# Fitting a minibinder to the helices of FlgB

The surface this binder covers is built from helices, with nonpolar side chains lying among polar and charged ones. It belongs to FlgB, a flagellar basal body rod protein from Planctomycetaceae.

Target sequence: MLPFPSHIDQVSTLAQVAELRHRVISHNLANVNTPNYQRLDLAFEEDFLKAVRRGSDHRVVQPEIIEEEDFPVGLDGNNVDLDREVGQLQRNSLLFQTYSQILSAHLDSMRRAMQG

The starting design is a helical minibinder of 81 residues: SIVDVLEELLELLKALDPDIVFDAAPAILKVVKRQGSKSDARELAKVAREFFDSYDTDDPDFLELKAELARLEEEIDALED

The predicted pose of the binder on its target:
């Protein structure tokens, strides 16, 4: 693989995490009626940005799936809030589309420069 | 709101690298252009304008991207409410 500029590598990482986050949100939605289900969240961006700002190797920061315990629990012990999950899905879709477009624009620019 | 999401995204991108504004500009223009509502498109264009203006360069390719935003702003103003 050809080397990327540092910020393109960072955007690629953010896009991959957005794909993972989409699957986590989908899992929560699929379990909205599952008794005793505890919603999952993905922890990544805060630690990632700290590493970037310090000039540290951001590639050592790994996404972590965690259980969220601070949400109100329904009568069935399930803490999924459907409206919140849908909102998170919409937000994540915009982020992923934007990251994907940045990467596509960069690859098109490289392609044109190589082809003349 | 979609405007708030874009603002957060652009702050994140600038935190990665100030020069990302150049690489991100075509993608941001596409986000603004996709909106069907004049109100949303106008607000997104304001956010995009601030983001583009934060990057100080004489690069003719980037100046063309700023000109494209200006044309999009005019198209948005021409839309009926």
């Amino acid at each position: 693989m050809l080397p990327f500029p540092s910020h393109i590598d960072q955007v690629s990482t953010l896009a991959q995490v957005a794909e993972l986050r989409h699957r986590v949100i989908s899992h929560n939605l699929a379990n909205v009626n599952t008794p005793n289900y505890q919603r999952l969240d993905l922890a990544f961006e805060e630690d990632f940005l700290k590493a970037v700002r310090r000039g540290s190797d951001h590639r050592v920061v790994q996404p972590e799936i965690i259980e969220e315990e601070d949400f109100p629990v329904g009568l069935d012990g399930n803490n999924v809030d459907l409206d919140r999950e849908v909102g998170q899905l919409q937000r994540n879709s915009l982020l992923f589309q934007t990251y994907s477009q940045i990467l596509s624009a960069h690859l098109d620019s490289m392609r044109r420069a190589m082809q003349g | 709101s979609i405007v708030d999401v874009l603002e957060e995204l652009l702050e994140l991108l600038k935190a990665l690298d100030p020069d990302i504004v150049f690489d991100a500009a075509p993608a941001i223009l596409k986000v603004v252009k996709r909106q069907g509502s004049k109100s949303d498109a106008r607000e997104l264009a304001k956010v995009a304008r601030e983001f583009f203006d934060s990057y100080d360069t004489d690069d003719p390719d980037f100046l063309e991207l700023k000109a494209e935003l200006a044309r999009l702003e005019e198209e948005i103003d021409a839309l009926e409410d």

All structures and binding effects here are computed rather than measured, and may be mistaken. Each step edits the current lead, the best design so far, and its edits carry forward only if the result ranks higher.

## D23R

What happens when a negative charge in the binder's second helix turns positive? D23R ranks far lower. Asp23 hydrogen-bonds to the target's His7, whereas the arginine variant cannot be placed reliably on FlgB. A short acidic side chain probably suits that histidine better than a long basic one.

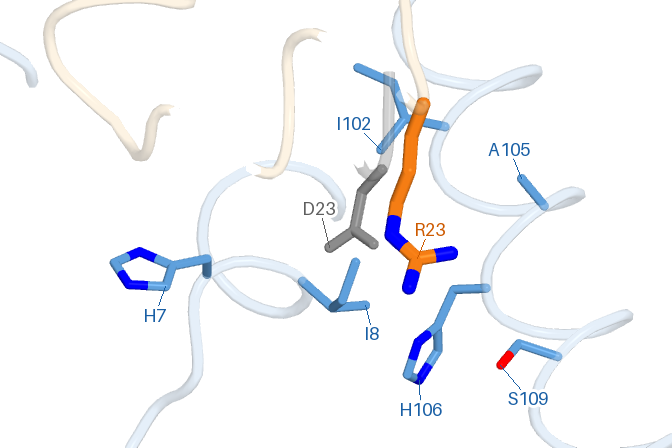
D23R near the target's His7, Ile102 and His106, with the old side chain gray, the new one orange and target residues blue. Throughout, dashed lines are the polar contacts of just the one model drawn; only those that persist from model to model count as bonds in the text.

## V5T

Does a hydroxyl in place of a methyl matter in the first helix? V5T is predicted to boost binding and is kept. Threonine is branched like valine and rests against the same target residues, Arg91 and Leu94, so the contacts do not explain the gain.

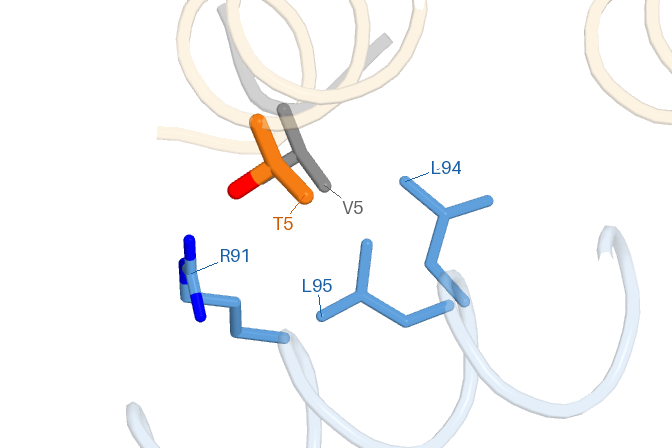
V5T beside the target's Arg91, Leu94 and Leu95.

## R34L

What if leucine replaces an arginine in the second helix? R34L ranks lower. Arg34 hydrogen-bonds to the target's Gln97, which leucine only grazes. Its shorter, nonpolar side chain cannot supply that bond, a likely cost in this design.

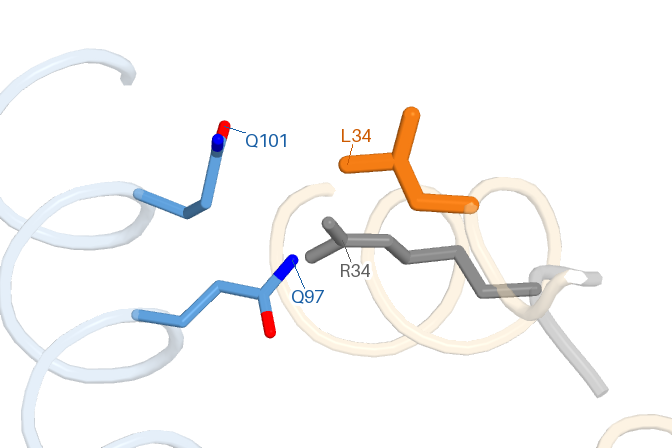
R34L near the target's Gln97 and Gln101.

## E8M and L9F

How does the first helix take E8M and L9F together? The pair is predicted to diminish binding sharply. In the current lead, Glu8 forms a salt bridge with the target's Arg91, and Leu9 nestles against its Leu95, Thr98 and Tyr99. The variant has no dependable bound arrangement. Phenylalanine may crowd that patch, but the two edits cannot be separated.

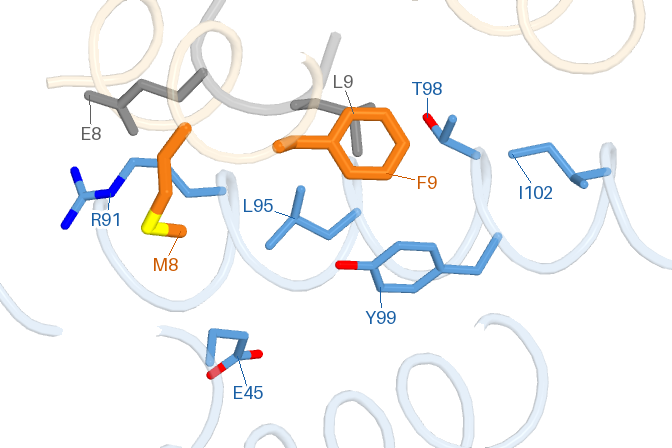
L9F and E8M with the target's Arg91, Leu95, Thr98 and Tyr99.

## E8S and L12Y

Suppose one side chain on that helix shrinks and another grows? With E8S and L12Y, the design ranks higher and becomes the current lead. Ser8 gives up the salt bridge, and the binder's Ile2 leaves the target's Leu94. Tyr12 keeps leucine's contact with the target's Leu49, reaches its Leu14 and hydrogen-bonds to its Gln10. The ring's longer reach plausibly outweighs the losses, though neither edit is tested alone.

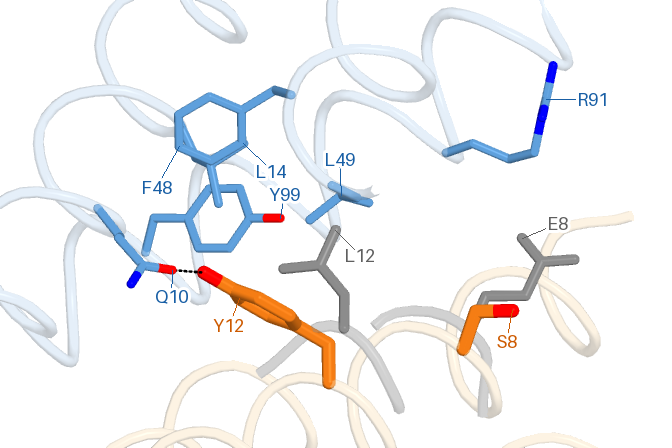
L12Y and E8S with the target's Gln10, Leu14, Leu49 and Arg91.

## L9I and A27G

What comes of editing both contact helices, with L9I and A27G? The result ranks far lower, and the binder shifts. Leu9 lies against the target's Leu94, Leu95, Thr98 and Tyr99; Ile9 retains Tyr99 but otherwise meets the target's Leu14, Phe48 and Leu49. Ala27 fits against the target's Gln97, Thr98 and Gln101, while glycine merely brushes Gln101. Either edit could drive the rearrangement.

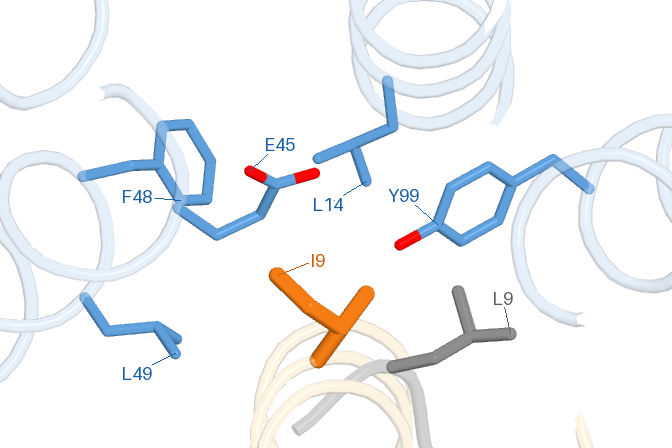
L9I near the target's Leu14, Phe48, Leu49 and Tyr99, with the old binder laid onto the new pose.

## Y12F and P26S

Where do Y12F and P26S leave the design? Far lower in rank, with no convincing placement. Phenylalanine lacks the hydroxyl that Tyr12 offers the target's Gln10, and serine replaces a second-helix proline that touches the target's Gln101. This step cannot tell us which loss matters.

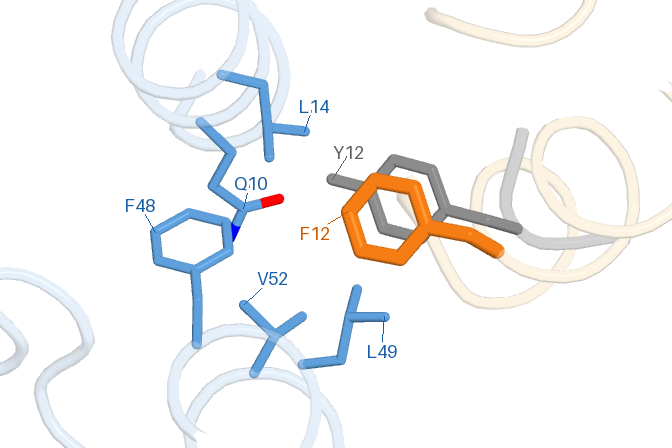
Y12F beside the target's Gln10, Leu14 and Leu49.

## T5Q and A27T

What do larger polar side chains do at the interface? T5Q with A27T greatly diminishes predicted binding, and the placement becomes uncertain. In the current lead, Thr5 meets the target's Arg91, Leu94 and Leu95, while Ala27 sits against its Gln97, Thr98 and Gln101. One or both sites may lack spare room.

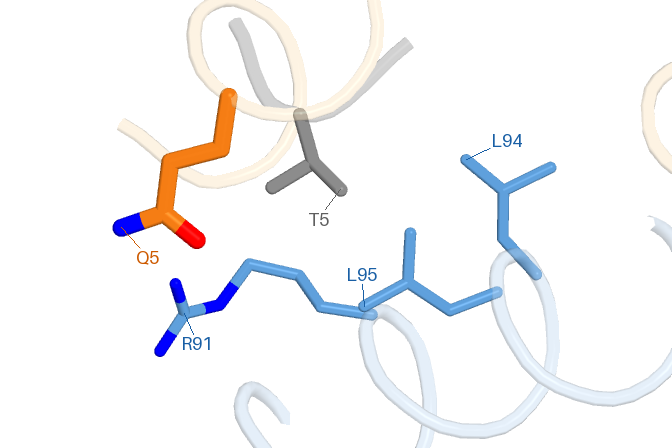
T5Q near the target's Arg91, Leu94 and Leu95, with the variant laid onto the earlier pose.

## S8E, Y12I and D19S

How do S8E, Y12I and D19S add up? They rank about the same, so the current lead stays. Glu8 restores the salt bridge to the target's Arg91, while Ile12 holds its Leu49 but loses Gln10 and Leu14. In the second helix, Ser19 skims the target's His7, where aspartate has no lasting contact. The binder's Leu13 also gains the target's Tyr99. Gains and losses may simply cancel.

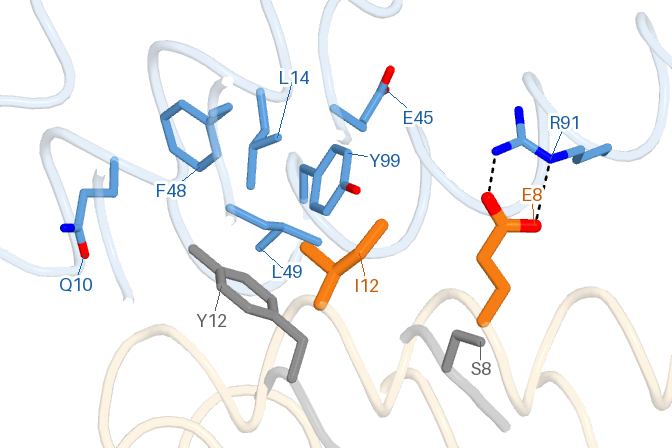
Y12I and S8E with the target's Gln10, Leu14, Leu49 and Arg91.

## P26V, E43Q and V47L

What if P26V comes with two third-helix edits, E43Q and V47L? This variant ranks far lower and finds no clear seat on FlgB. Of the replaced residues, only Pro26 steadily touches the target, at Gln101. Its loss is a possible cause, but the other edits could disturb the binder's own fold.

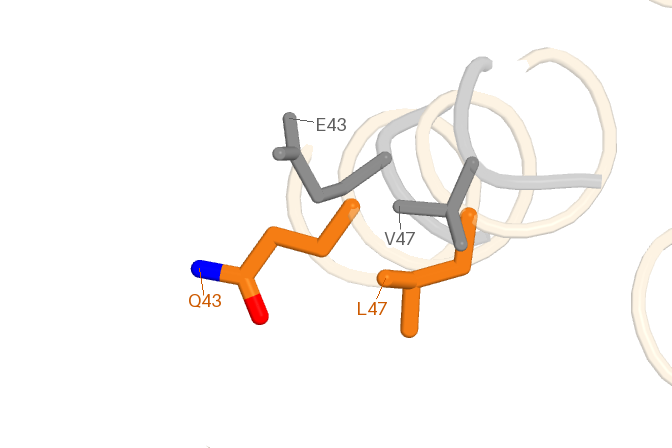
V47L and E43Q, with the variant laid onto the earlier pose and no target residue close enough to draw.

## A27G

How much does one methyl group matter? A27G alone is predicted to diminish binding greatly, leaving no trustworthy complex. Glycine removes the side chain facing the target's Gln97, Thr98 and Gln101, and tends to loosen helices. Taken with the threonine variant, this suggests that alanine is about the size this site accepts.

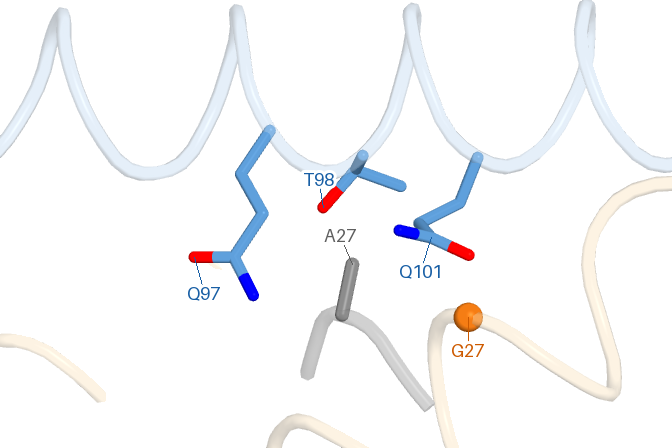
A27G opposite the target's Gln97, Thr98 and Gln101.

## P26N and K30R

What about P26N and K30R, a turn apart on the second helix? Together they rank far lower. Pro26 rests on the target's Gln101 and Lys30 just reaches its Gln97; the variant's contacts are too uncertain to read. Every replacement of Pro26 so far accompanies a steep drop, although always alongside other edits.

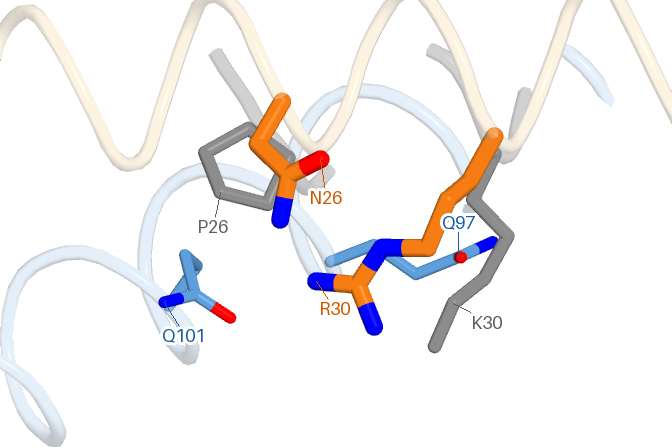
K30R and P26N near the target's Gln97 and Gln101, with the variant laid onto the earlier pose.

## L16F, I20L and A24G

What follows from reshaping the region where the first two helices join? L16F, I20L and A24G sharply diminish expected binding, and no reliable placement emerges. In the current lead, Leu16 and Ile20 touch the target's His7, while Ile20 and Ala24 cover its Ile102. Close shape matching may matter here, but no single edit can be blamed.

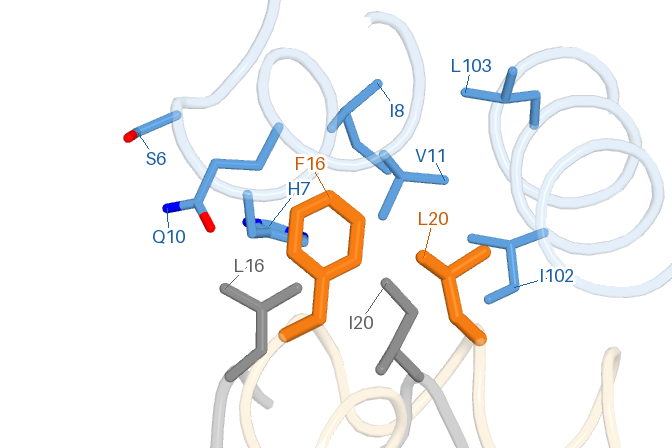
I20L and L16F near the target's His7, Gln10 and Ile102, with the variant laid onto the earlier pose.

## F22P and E80I

What do F22P in the second helix and E80I in the fourth do? The design ranks higher, and both carry forward. Neither position holds a steady contact with FlgB before or after, so the contacts offer no explanation.

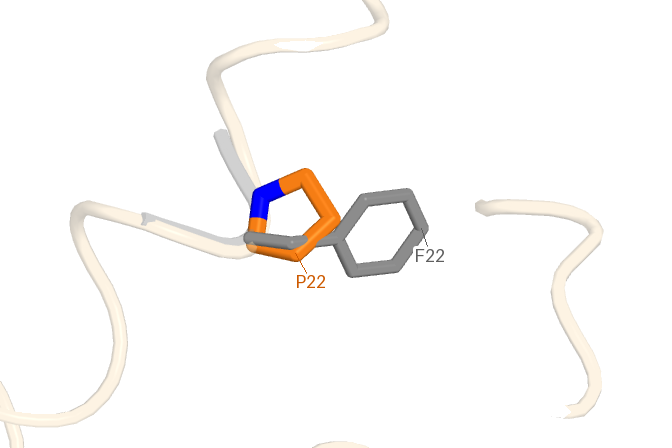
F22P, with no target residue close enough to draw.

## L13I and P26V

How does the current lead respond to L13I and P26V? Its rank falls steeply, and the binder moves. In the first helix, Leu13 touches the target's Ile102, whereas Ile13 meets its His7. Val26 loses proline's contact with the target's Gln101. The binder's Thr5 also leaves the target's Arg91 and Leu94, and new contacts, including a hydrogen bond from Ser8 to the target's Arg53, apparently fail to compensate.

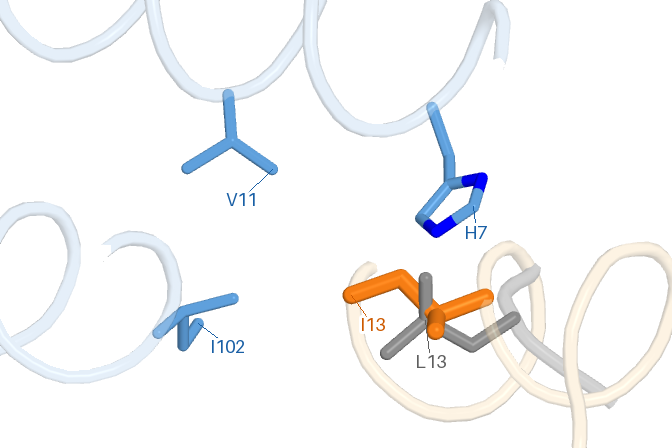
L13I near the target's His7, Val11 and Ile102, with the old binder laid onto the new pose.

## L13Y

And an aromatic ring at position 13? L13Y ranks far lower. Leucine lies against the target's Ile102, but the tyrosine variant has no well-defined position on FlgB. This nonpolar spot seems sensitive to side-chain size and shape.

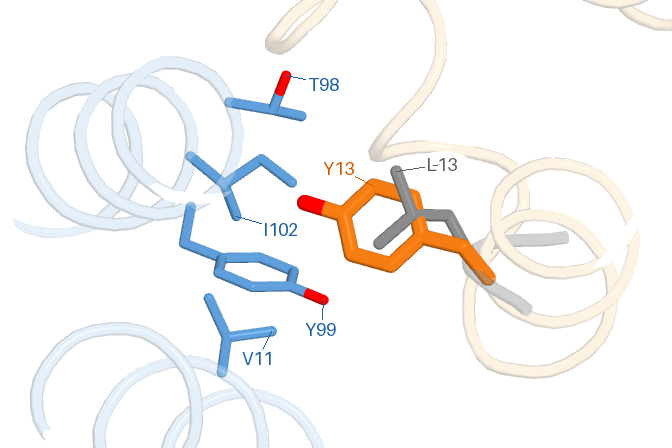
L13Y near the target's Val11, Tyr99 and Ile102, with the variant laid onto the earlier pose.

## L6F, L9I and R34L

What happens when L6F in the first helix joins L9I and R34L? The combination is predicted to boost binding and is kept. Phe6 retains the target's Leu94, and Ile9 retains its Leu94, Leu95, Thr98 and Tyr99. Leu34 lightly touches the target's Gln97 and Gln101. As the binder shifts, Tyr12 trades its hydrogen bond with the target's Gln10 for one with the backbone of Glu45, and Leu13 gains the target's Tyr99.

Arg34 has no steady contact going into this step, so replacing it may now cost little. Likewise, A27G could account for the earlier drop with L9I. None of the three edits can be credited alone.

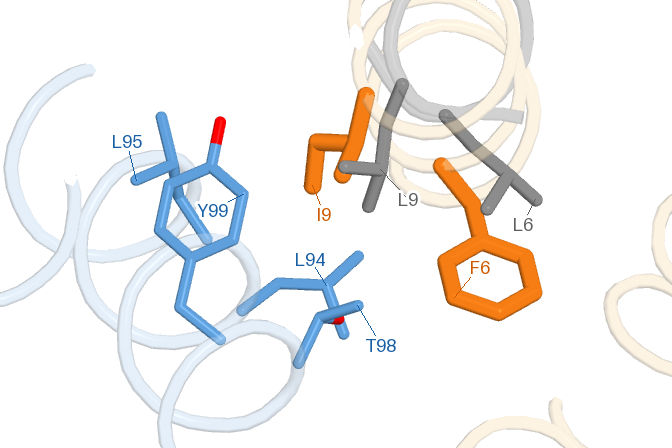
L9I and L6F beside the target's Leu94, Leu95, Thr98 and Tyr99.

## What FlgB wants from a binder

The best design carries V5T, L6F, E8S, L9I, L12Y, F22P, R34L and E80I. It ranks far higher than the start, and its interface is predicted with confidence.

Final sequence: SIVDTFESILEYLKALDPDIVPDAAPAILKVVKLQGSKSDARELAKVAREFFDSYDTDDPDFLELKAELARLEEEIDALID

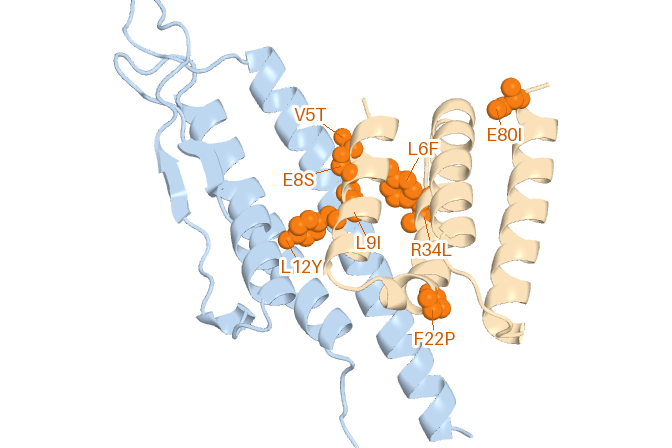
The final complex, with the target pale blue, the binder pale orange and side chains that differ from the start as orange spheres.

The predictions favor a largely nonpolar face on the first helix. Binder residues Ile2, Thr5, Phe6 and Ile9 gather around the target's Leu94, while Ile9 and Leu13 meet its Tyr99. The binder's Tyr12, Ala15 and Leu16 cover the target's Leu49, with tyrosine supplying both packing and a hydrogen bond. A salt bridge from position 8 appears optional.

On the second helix, they favor small alanines at 24 and 27 against the target's Gln101 and Ile102. The target's His7 takes hydrogen bonds from the binder's Asp23 and loop residue Asp17, with Ile20 packed alongside.

The clearest things to avoid are arginine at binder position 23, glycine at 27 and tyrosine at 13. Keeping Pro26 also looks prudent, though that evidence comes only from combined edits.